# Reshaping a nanobody against a chalcone isomerase domain protein

The target was a chalcone isomerase domain-containing protein from the Elliptochloris clade: MFRTSEDCKVTAEKEAKTGTQFPGTFCHLRKKDCPSIVGVGARAKRLLGVKNVDVYALGLYVDSAAVKEKVAPKYRDQAPGALSDSQQLLDEVACCNEVEKTLRIVVTSGLVNQSRFTKGIRESLTQPLQKAGALQPLDDFEARFAGAEFHKGMEVAFSNTRSGGLALRIGGKDAGVVDSQKFTDAFFGLYMGADPVSKDGRSSIARGLATLVAQP

The starting binder was a 122-residue nanobody: QVQLQESGGGSVQAGGSLKLSCAASGRIGIIEEMGWFRQAPGQDREFVATILTEGETFYADSVKGRFTISRDNAKNTGYLQMNSLKPEDTAVYYCAAEPGFNLFSRKLYIYWGQGTQVTVSS

Folding the sequences together gives this model.
């Protein structure tokens, strides 16, 4: 029996809180054999600590073949349940340049604007980058948002390059590369680290990576 | 360091109105979020309303349609117009402010005022 082209598709995922659809694959840096979805989540703002407003949805895509080749061998003797919440696995994928990964953000609230977006990155990444002696990438990152007008439904995509940079696509327009390994690692650490921006997003990504690593 | 000063509290008959003010001062830039909480005797502190720099507002269900929050960004001052007041609205009202709103951090830094008494007589 022949498999159809639909049998080979990676299934889209819906982020439950916002209803945002994330296609099963997403093309940022390449036009074919693109990274596959491994997890979705939402960032909620806690208004004065008491009320949540969902401000954006996120999805992480990875090069599945690269994960299976470069990462999975290190975990082949581990029980599947042990990997579904593994910070070690998350860190391995986050820091591996050979694993192309894309964080796709979809704006779901007018609370997301250029000033809050760039200021938030600077505030969150200054301390780790200062410790590493690498603050110049913050200015480079911020400059790439000049003139951007945020709106509900706007897409912002971030992908690592093999040389250790962070490539940006803002509202569907190529915005170049922040050429810093330390900045790129710190950026993905916001979502895949131990103190994530989205707890549900990290959990979804961890489960998706564990499933992927368990595949032959 | 941020300091918040409330004013406008007092006593009013049921059905009446009051307008509270909260002035922010100190070493501050623009205050990203300002809001009001209240605490009746023997009760936990309860969220009332909040407003963001761009003017978007959020209210507790118990005050929707009766209270209106607003702000003057040039003065770093927030306001709470309280209409159709009920005895159940009797409480100490606290101003709260969050100077930062970070899309990429779950951390919260909230400053509080000293409170202003609102008393609604039946």
């Amino acid at each position: 029996m022949f498999r159809t082209s639909e049998d080979c598709k990676v299934t889209a995922e819906k982020e439950a809180k916002t209803g945002t659809q994330f296609p099963g694959t997403f093309c940022h840096l390449r036009k074919k054999d693109c990274p596959s979805i491994v997890g979705v989540g939402a960032r909620a703002k806690r208004l004065l600590g008491v009320k949540n407003v969902d401000v954006y949805a996120l999805g992480l895509y990875v090069d599945s073949a690269a994960v299976k080749e470069k990462v999975a061998p290190k975990y082949r003797d581990q029980a599947p349940g042990a990997l579904s919440d593994s910070q070690q696995l998350l860190d391995e994928v986050a820091c591996c340049n050979e694993v192309e990964k894309t964080l796709r953000i979809v704006v779901t609230s007018g609370l997301v604007n250029q000033s809050r977006f760039t200021k938030g990155i600077r505030e969150s990444l200054t301390q780790p980058l200062q410790k590493a002696g690498a603050l110049q990438p913050l200015d480079d990152f911020e400059a790439r948002f000049a003139g951007a007008e945020f709106h509900k439904g706007m897409e912002v995509a971030f992908s690592n390059t093999r040389s250790g940079g962070l490539a940006l696509r803002i509202g569907g327009k190529d915005a170049g590369v922040v050429d810093s390994q330390k900045f790129t690692d710190a950026f993905f650490g916001l979502y895949m680290g131990a103190d994530p921006v989205s707890k549900d997003g990290r959990s979804s990504i961890a489960r998706g990576l564990a499933t992927l690593v368990a595949q032959p | 360091q941020v300091q918040l000063q409330e004013s406008g509290g007092g006593s009013v008959q049921a059905g009446g109105s009051l307008k509270l003010s909260c002035a922010a001062s100190g070493r501050i830039g623009i205050i990203e979020e300002m809001g009001w909480f209240r605490q009746a005797p023997g009760q936990d502190r309860e969220f009332v309303a909040t407003i963001l720099t761009e003017g978007e507002t959020f209210y507790a269900d118990s005050v929707k349609g009766r209270f209106t929050i607003s702000r003057d960004n040039a003065k770093n001052t927030g306001y709470l117009q309280m209409n159709s007041l009920k005895p159940e609205d009797t409480a100490v009202y606290y101003c709260a402010a969050e100077p930062g709103f970070n899309l990429f951090s779950r951390k919260l830094y909230i400053y509080w005022g000293q409170g202003t008494q609102v008393t609604v007589s039946s």

The target's site combined basic and hydrophobic side chains. Its strands carried R43, K45 and R46 alongside L47 and L48, a helical stretch supplied R116, F117, G120 and I121, and loops added L111 and D195. The nanobody met this surface mainly through CDR3, with further contacts from CDR1, CDR2 and the framework.

All structures and outcomes here came from computation and remain predictions, untested by experiment. Each round was compared with the parent, the best design up to that point. Residues are numbered sequentially along each chain, not by an antibody scheme.

## Round 1: L103→E + F104→D

In CDR3, L103 rested against target V112, R116 and F117, while its backbone hydrogen-bonded to target R43 and Y56. Its neighbour F104 sat among target F117, G120, I121, L190 and Y191.

Making both acidic was predicted to be strongly deleterious, and no reliable binding pose emerged. Burying two carboxylates in largely nonpolar surroundings was probably too costly.

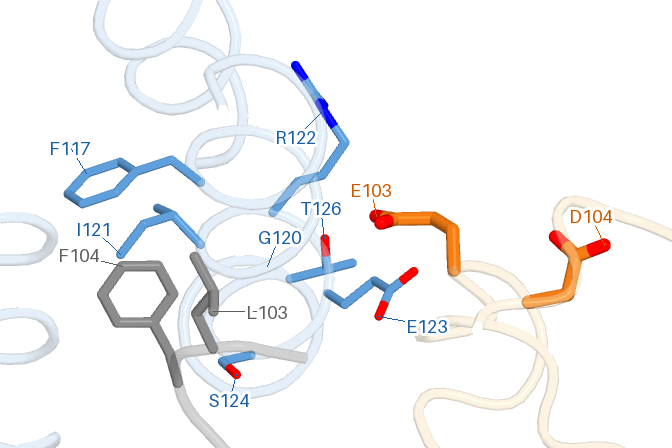
L103→E + F104→D laid onto the parent's pose near target F117, G120, I121 and S124, with old side chains gray, new ones orange and target residues blue. Throughout, dashed lines are the polar contacts of just the one model drawn; a bond that most other predictions lack is treated as absent in the text.

## Round 2: L103→Y + R106→K

The leucine beside target V112 and F117 now became tyrosine. Lysine replaced CDR3's R106, which formed a salt bridge with target D195, hydrogen-bonded to the backbone of target P196 and lay against target V197 and K199.

The calculation strongly disfavored the pair and could not place the nanobody with confidence. Tyrosine may have been too bulky, or lysine a poor substitute for arginine's broad hydrogen-bonding group.

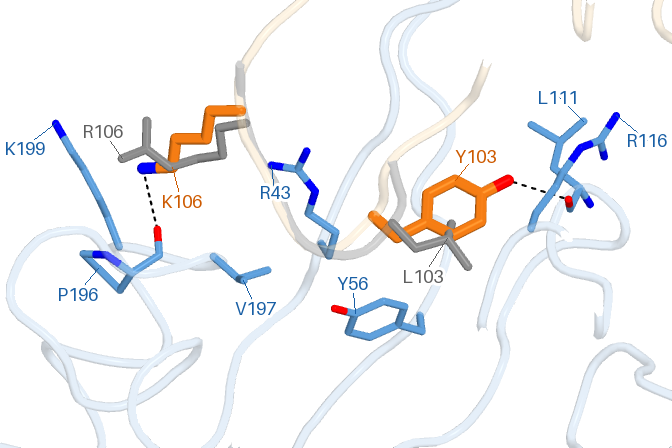
L103→Y + R106→K, with target R43, Y56, L111, R116, P196, V197 and K199.

## Round 3: F101→I + R106→V

CDR3's F101 touched target K45, L111 and R116, and R106 reached target D195. Both gave way to smaller, branched side chains.

The change was predicted to be roughly neutral, so the parent stayed. I101 kept target K45 and R116, while V106 touched only target V197. The salt bridge to target D195 therefore seemed dispensable here, perhaps because removing arginine also relieved repulsion from target K199.

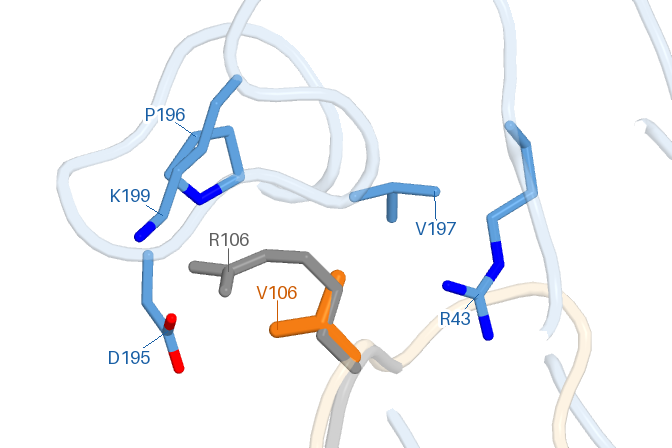
R106→V beside target D195, P196, V197 and K199.

## Round 4: L52→F + L108→E

L52 in CDR2 only grazed target L47 and L111. L108 in CDR3 made similarly faint contact with target K45 and R46.

Together, the replacements were expected to help, and both were carried forward. F52 packed against target K45, L47, L111 and R116, and E108 against target R46. The larger ring plausibly filled space that leucine had left open, while glutamate suited a basic neighbourhood. Neither was tested alone.

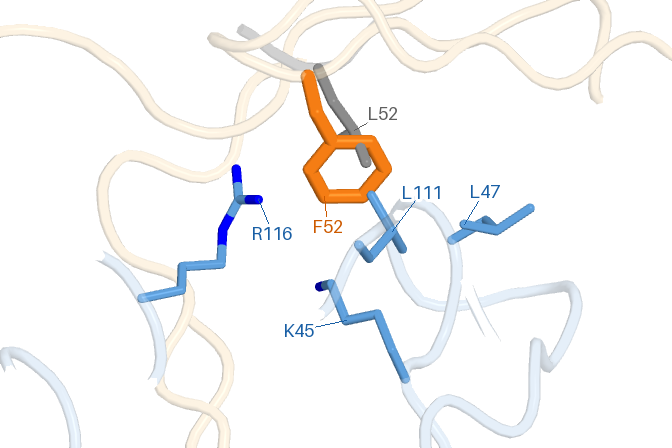
L52→F among target K45, L47, L111 and R116.

## Round 5: T53→D

T53 in CDR2 formed a hydrogen bond with target R116.

Aspartate was predicted to stabilize the complex and became part of the parent. D53 made a salt bridge with target R116, while binder E54 lost its own bridge to that arginine. Position 53 may simply have been the better place from which to offer a negative charge.

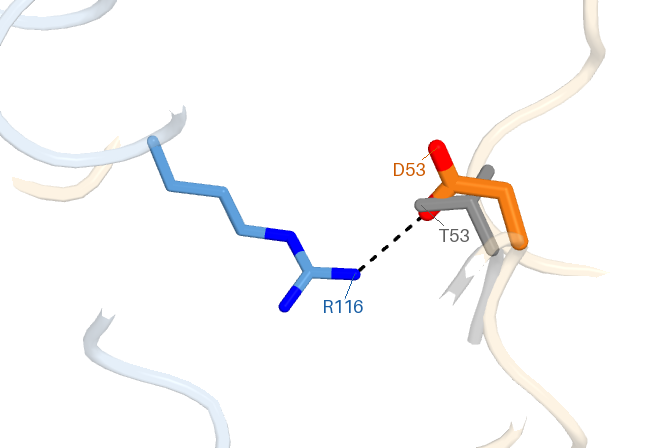
T53→D next to target R116.

## Round 6: F104→Y

This replacement added a hydroxyl to the CDR3 ring lodged among target F117, G120, I121, L190 and Y191.

The calculation disfavored it. Y104 kept those neighbours and hydrogen-bonded to the backbone of target F117, but its own backbone no longer bonded to target S124. Fitting a polar tip into this pocket probably cost more than the new bond returned.

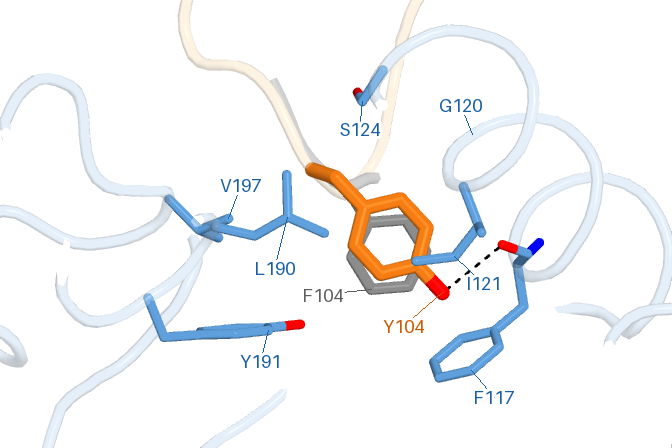
F104→Y among target F117, G120, I121, S124, L190 and Y191.

## Round 7: E33→F + S105→N

E33 in CDR1 formed a salt bridge with target K45, lay against target L47 and L48, and hydrogen-bonded to the latter's backbone. S105 in CDR3 used its own backbone to bond with target R43.

This pair was expected to hurt. N105 preserved the backbone bond, and F33 still touched both leucines, but the glutamate's polar interactions were gone. Their loss was the likeliest cause, although a cost from N105 could not be excluded.

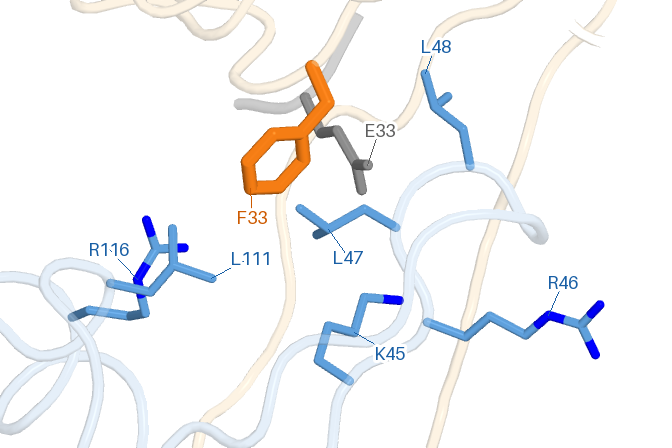
E33→F near target K45, R46, L47 and L48.

## Round 8: F58→N

F58 in CDR2 covered a hydrophobic patch formed by target L47, V53 and L111.

Asparagine was predicted to destabilize the complex severely. N58 made no lasting contact, and the binder's framework residue F47 lost touch with target L47, L48 and K51. A small polar amide apparently could neither cover the patch nor support the packing nearby.

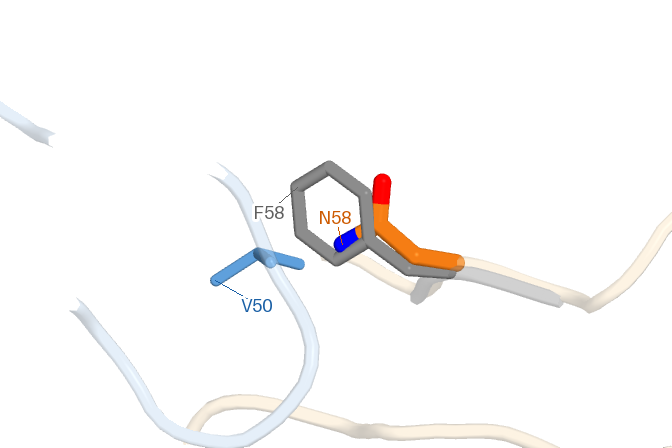
F58→N near target V50, with the parent laid onto the new pose.

## Round 9: T50→S + F52→D

In CDR2, T50 leaned on target L47 and L48, and F52 on target K45, L47 and L111.

The two replacements were predicted to be deleterious. S50 merely brushed target L48, and D52 formed a salt bridge with target K51. Binder E33 also switched to that lysine, abandoning target K45. The new charge pairs seemingly did not make up for the lost packing.

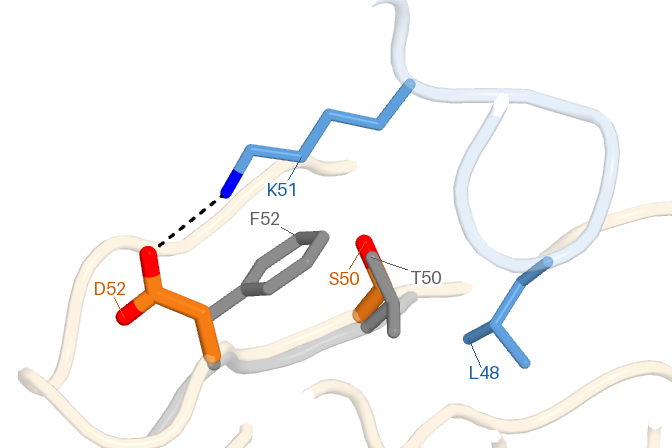
T50→S + F52→D near target L48 and K51, with the parent laid onto the new pose.

## Round 10: N102→Q + L103→P

N102 in CDR3 touched target G120 and hydrogen-bonded to target S124. Its backbone and that of L103 both bonded to target R43, with L103 also bonding to target Y56.

This combination was strongly disfavored by the calculation, leaving no trustworthy pose to inspect. Proline lacks an amide hydrogen and restricts backbone geometry, so it may have disrupted this segment. The longer glutamine could also have contributed.

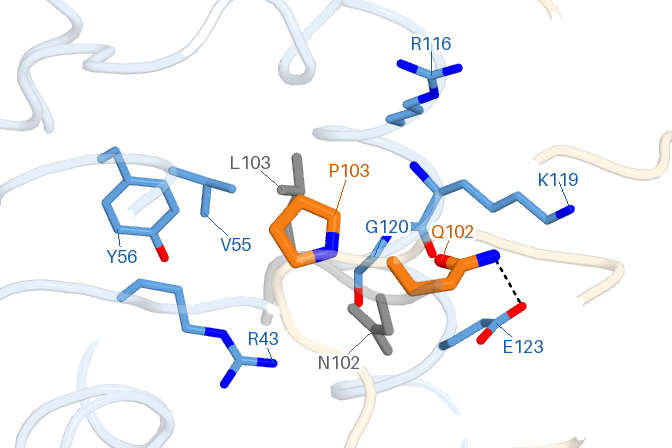
N102→Q + L103→P, with target R43, V55, Y56, R116 and G120.

## Round 11: G35→K + F101→Y

G35 in CDR1 scarcely reached target L48, while F101 lay against target K45, L111 and R116.

The replacements were expected to hurt badly. K35 found no stable partner, Y101 lost target L111, and binder E33 came away from target L47 and L48. A long lysine in place of glycine may have crowded that region, though its effect could not be separated from the tyrosine's.

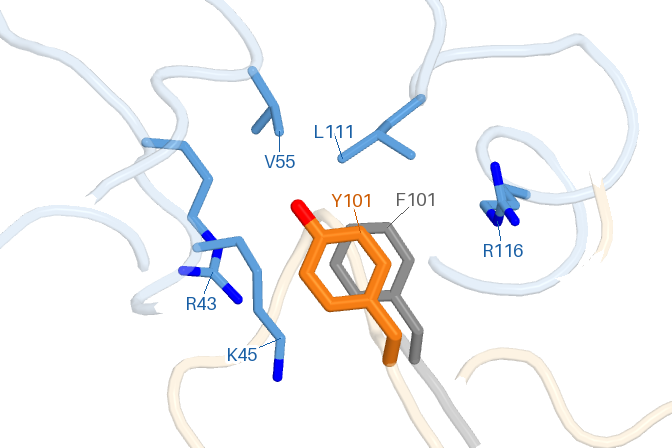
F101→Y near target R43, K45, V55, L111 and R116.

## Round 12: F58→E + F104→M

Two binder rings were replaced at once: F58, over target L47, V53 and L111, and F104, in the pocket beside target F117 and I121.

The predicted result was a large destabilization. E58 gained a salt bridge with target K51 but kept only L47 from the target patch. M104 no longer reached target L190 or Y191. Thinner hydrophobic contact at both sites was a plausible explanation.

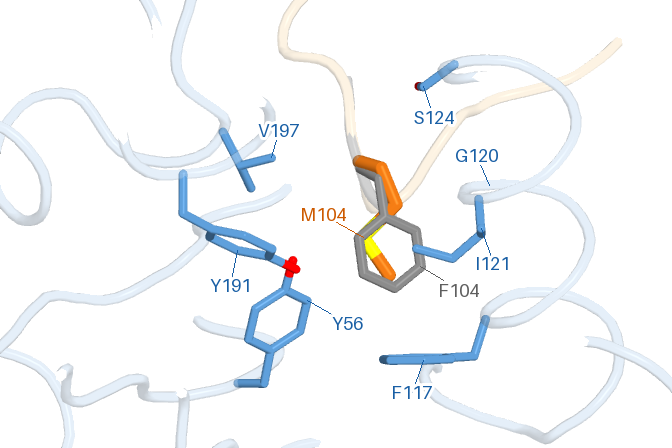
F104→M among target Y56, F117, G120, I121, S124 and Y191.

## Round 13: F52→Y + F58→Y

The two CDR2 phenylalanines, which shared target L47 and L111, each received a hydroxyl.

The calculation strongly disfavored the result. Y52 lost target K45 and Y58 lost target L111, while binder F47 and T50 parted from target L48. The hydroxyls may have nudged the rings out of place, since they need both room and polar partners.

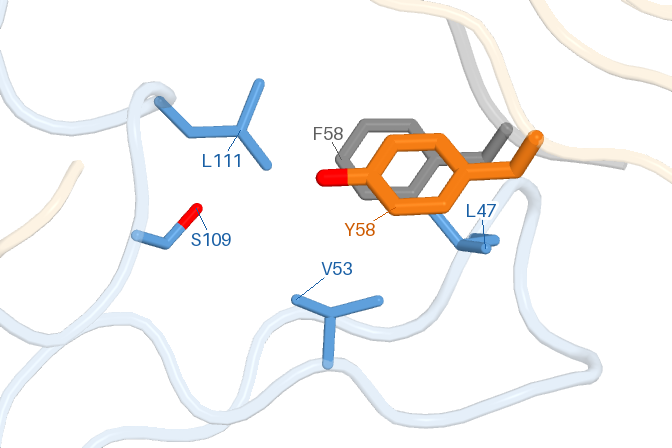
F58→Y beside target L47, V53, S109 and L111.

## Round 14: T50→Q + F58→T

Binder T50 and F58 both contacted target L47. The threonine also reached target L48, and the ring target V53 and L111.

Replacing them was predicted to be highly deleterious. Q50 only skimmed target L48, T58 hardly met target K51, and binder F47 again lost much of its packing. The resemblance to round 8 suggested that removing the ring could explain much of the damage.

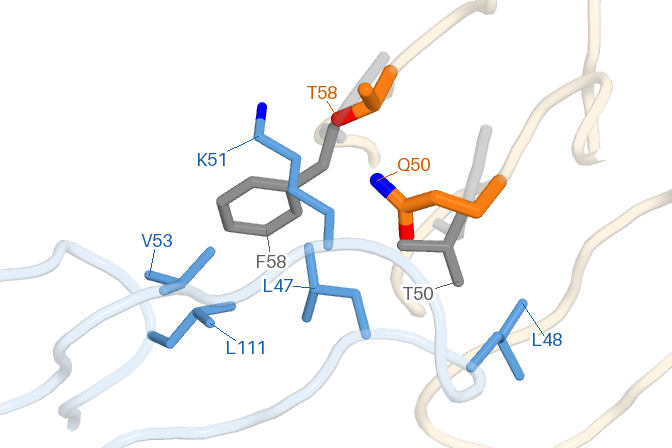
T50→Q + F58→T, with target L47, L48, K51, V53 and L111.

## Round 15: F58→L

Here the ring over target L47, V53 and L111 became leucine, which is also hydrophobic but smaller and branched.

The replacement was expected to hurt considerably. L58 retained only target L47, and binder F47 lost target L47, L48 and K51. Hydrophobicity alone appeared insufficient: spanning the patch probably required phenylalanine's reach and flat face.

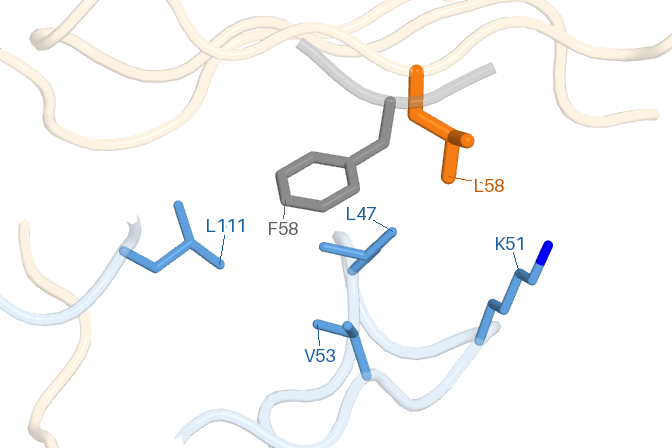
F58→L beside target L47, K51, V53 and L111.

## Round 16: R106→D + E108→Q

In the parent's CDR3, R106 formed a salt bridge with target D195, and E108 formed one with target R46.

Reversing the first charge and removing the second was predicted to destabilize the complex. D106 paired with target R43 instead, and Q108 stayed against target R46, hydrogen-bonding to its backbone. Binder E33 also lost its bridge to target K45. The new interactions were probably worth less than those surrendered.

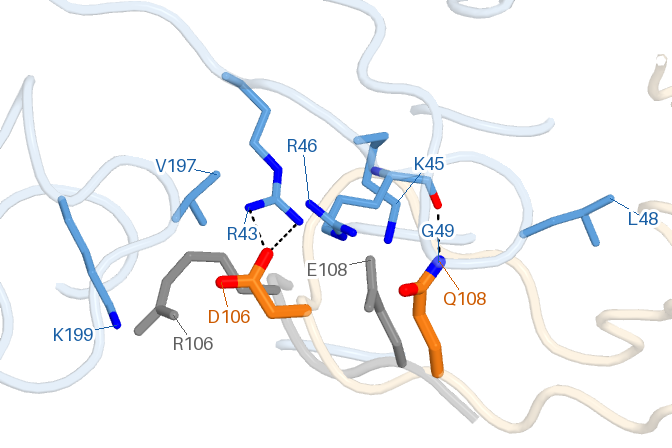
R106→D + E108→Q near target R43, K45, R46, V197 and K199.

## Round 17: E54→Q + L103→H

E54 in CDR2 hydrogen-bonded to target N113. L103 nestled against target V55, V112, R116 and F117, with its backbone bonded to target R43 and Y56.

The pair was predicted to be beneficial and gave the new parent. Q54 kept the bond to target N113 and added packing against target R116. H103 preserved the backbone bonds, touched target V55, L111 and V112, and hydrogen-bonded to the backbone of target L111. Its compact ring may have combined a good fit with a well-placed donor, but the gain could not be assigned to either replacement alone.

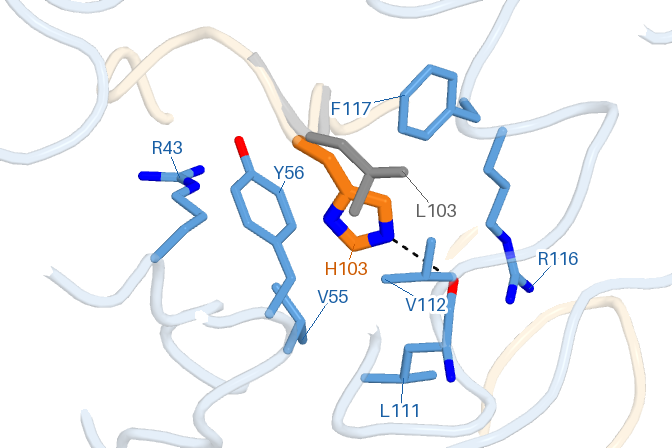
L103→H among target R43, V55, Y56, L111, V112, R116 and F117.

## Round 18: E98→M + F104→R

E98 in CDR3 formed a salt bridge with target K45, while F104 was surrounded by target Y56, F117, G120, I121 and Y191.

The calculation heavily disfavored these replacements, and the nanobody shifted on the target. M98 lay against target R46, L47 and L48, and R104 left the pocket for a salt bridge with target D195. Binder E33 lost its bridge to target K45 as well. Emptying the pocket and stripping that lysine of its partners probably both mattered.

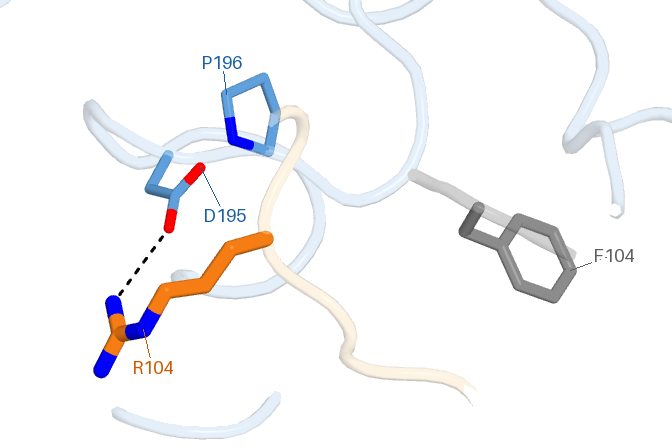
F104→R near target D195 and P196, with the parent laid onto the new pose.

## The final design: L52→F + T53→D + E54→Q + L103→H + L108→E

The best design combined the replacements from rounds 4, 5 and 17. The calculation strongly favored it over the starting nanobody, and its interface was modelled with confidence.

Its sequence was: QVQLQESGGGSVQAGGSLKLSCAASGRIGIIEEMGWFRQAPGQDREFVATIFDQGETFYADSVKGRFTISRDNAKNTGYLQMNSLKPEDTAVYYCAAEPGFNHFSRKEYIYWGQGTQVTVSS

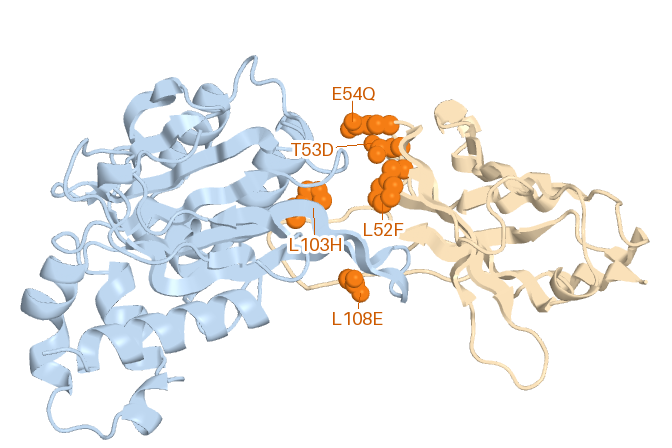
The whole final complex, with the target pale blue, the binder pale orange and side chains that differ from the start shown as orange spheres.

## What this target wants from a binder

The predictions favored phenylalanine at binder position 58, across target L47, V53 and L111, and at 104, in the pocket by target F117 and I121. Single replacements supported both choices. A further phenylalanine at 52 extended the packing, although it was only tested alongside other changes.

Around these rings, the favored design placed acids opposite the target's basic residues: E33 and E98 at target K45, D53 at target R116, and E108 at target R46. Only D53's benefit was isolated. Binder position 103 accommodated leucine, and histidine there was favored together with glutamine at 54. Both residues at 103 preserved the backbone bonds to target R43 and Y56. Binder positions 101 and 106 were more forgiving, accepting isoleucine and valine as a pair.

The predictions argued against shrinking, charging or hydroxylating the rings at 52, 58 and 104, even when a new salt bridge or hydrogen bond resulted. They also disfavored the combinations that put glutamate, tyrosine or proline at 103, placed lysine at 35, or removed an acid facing target K45.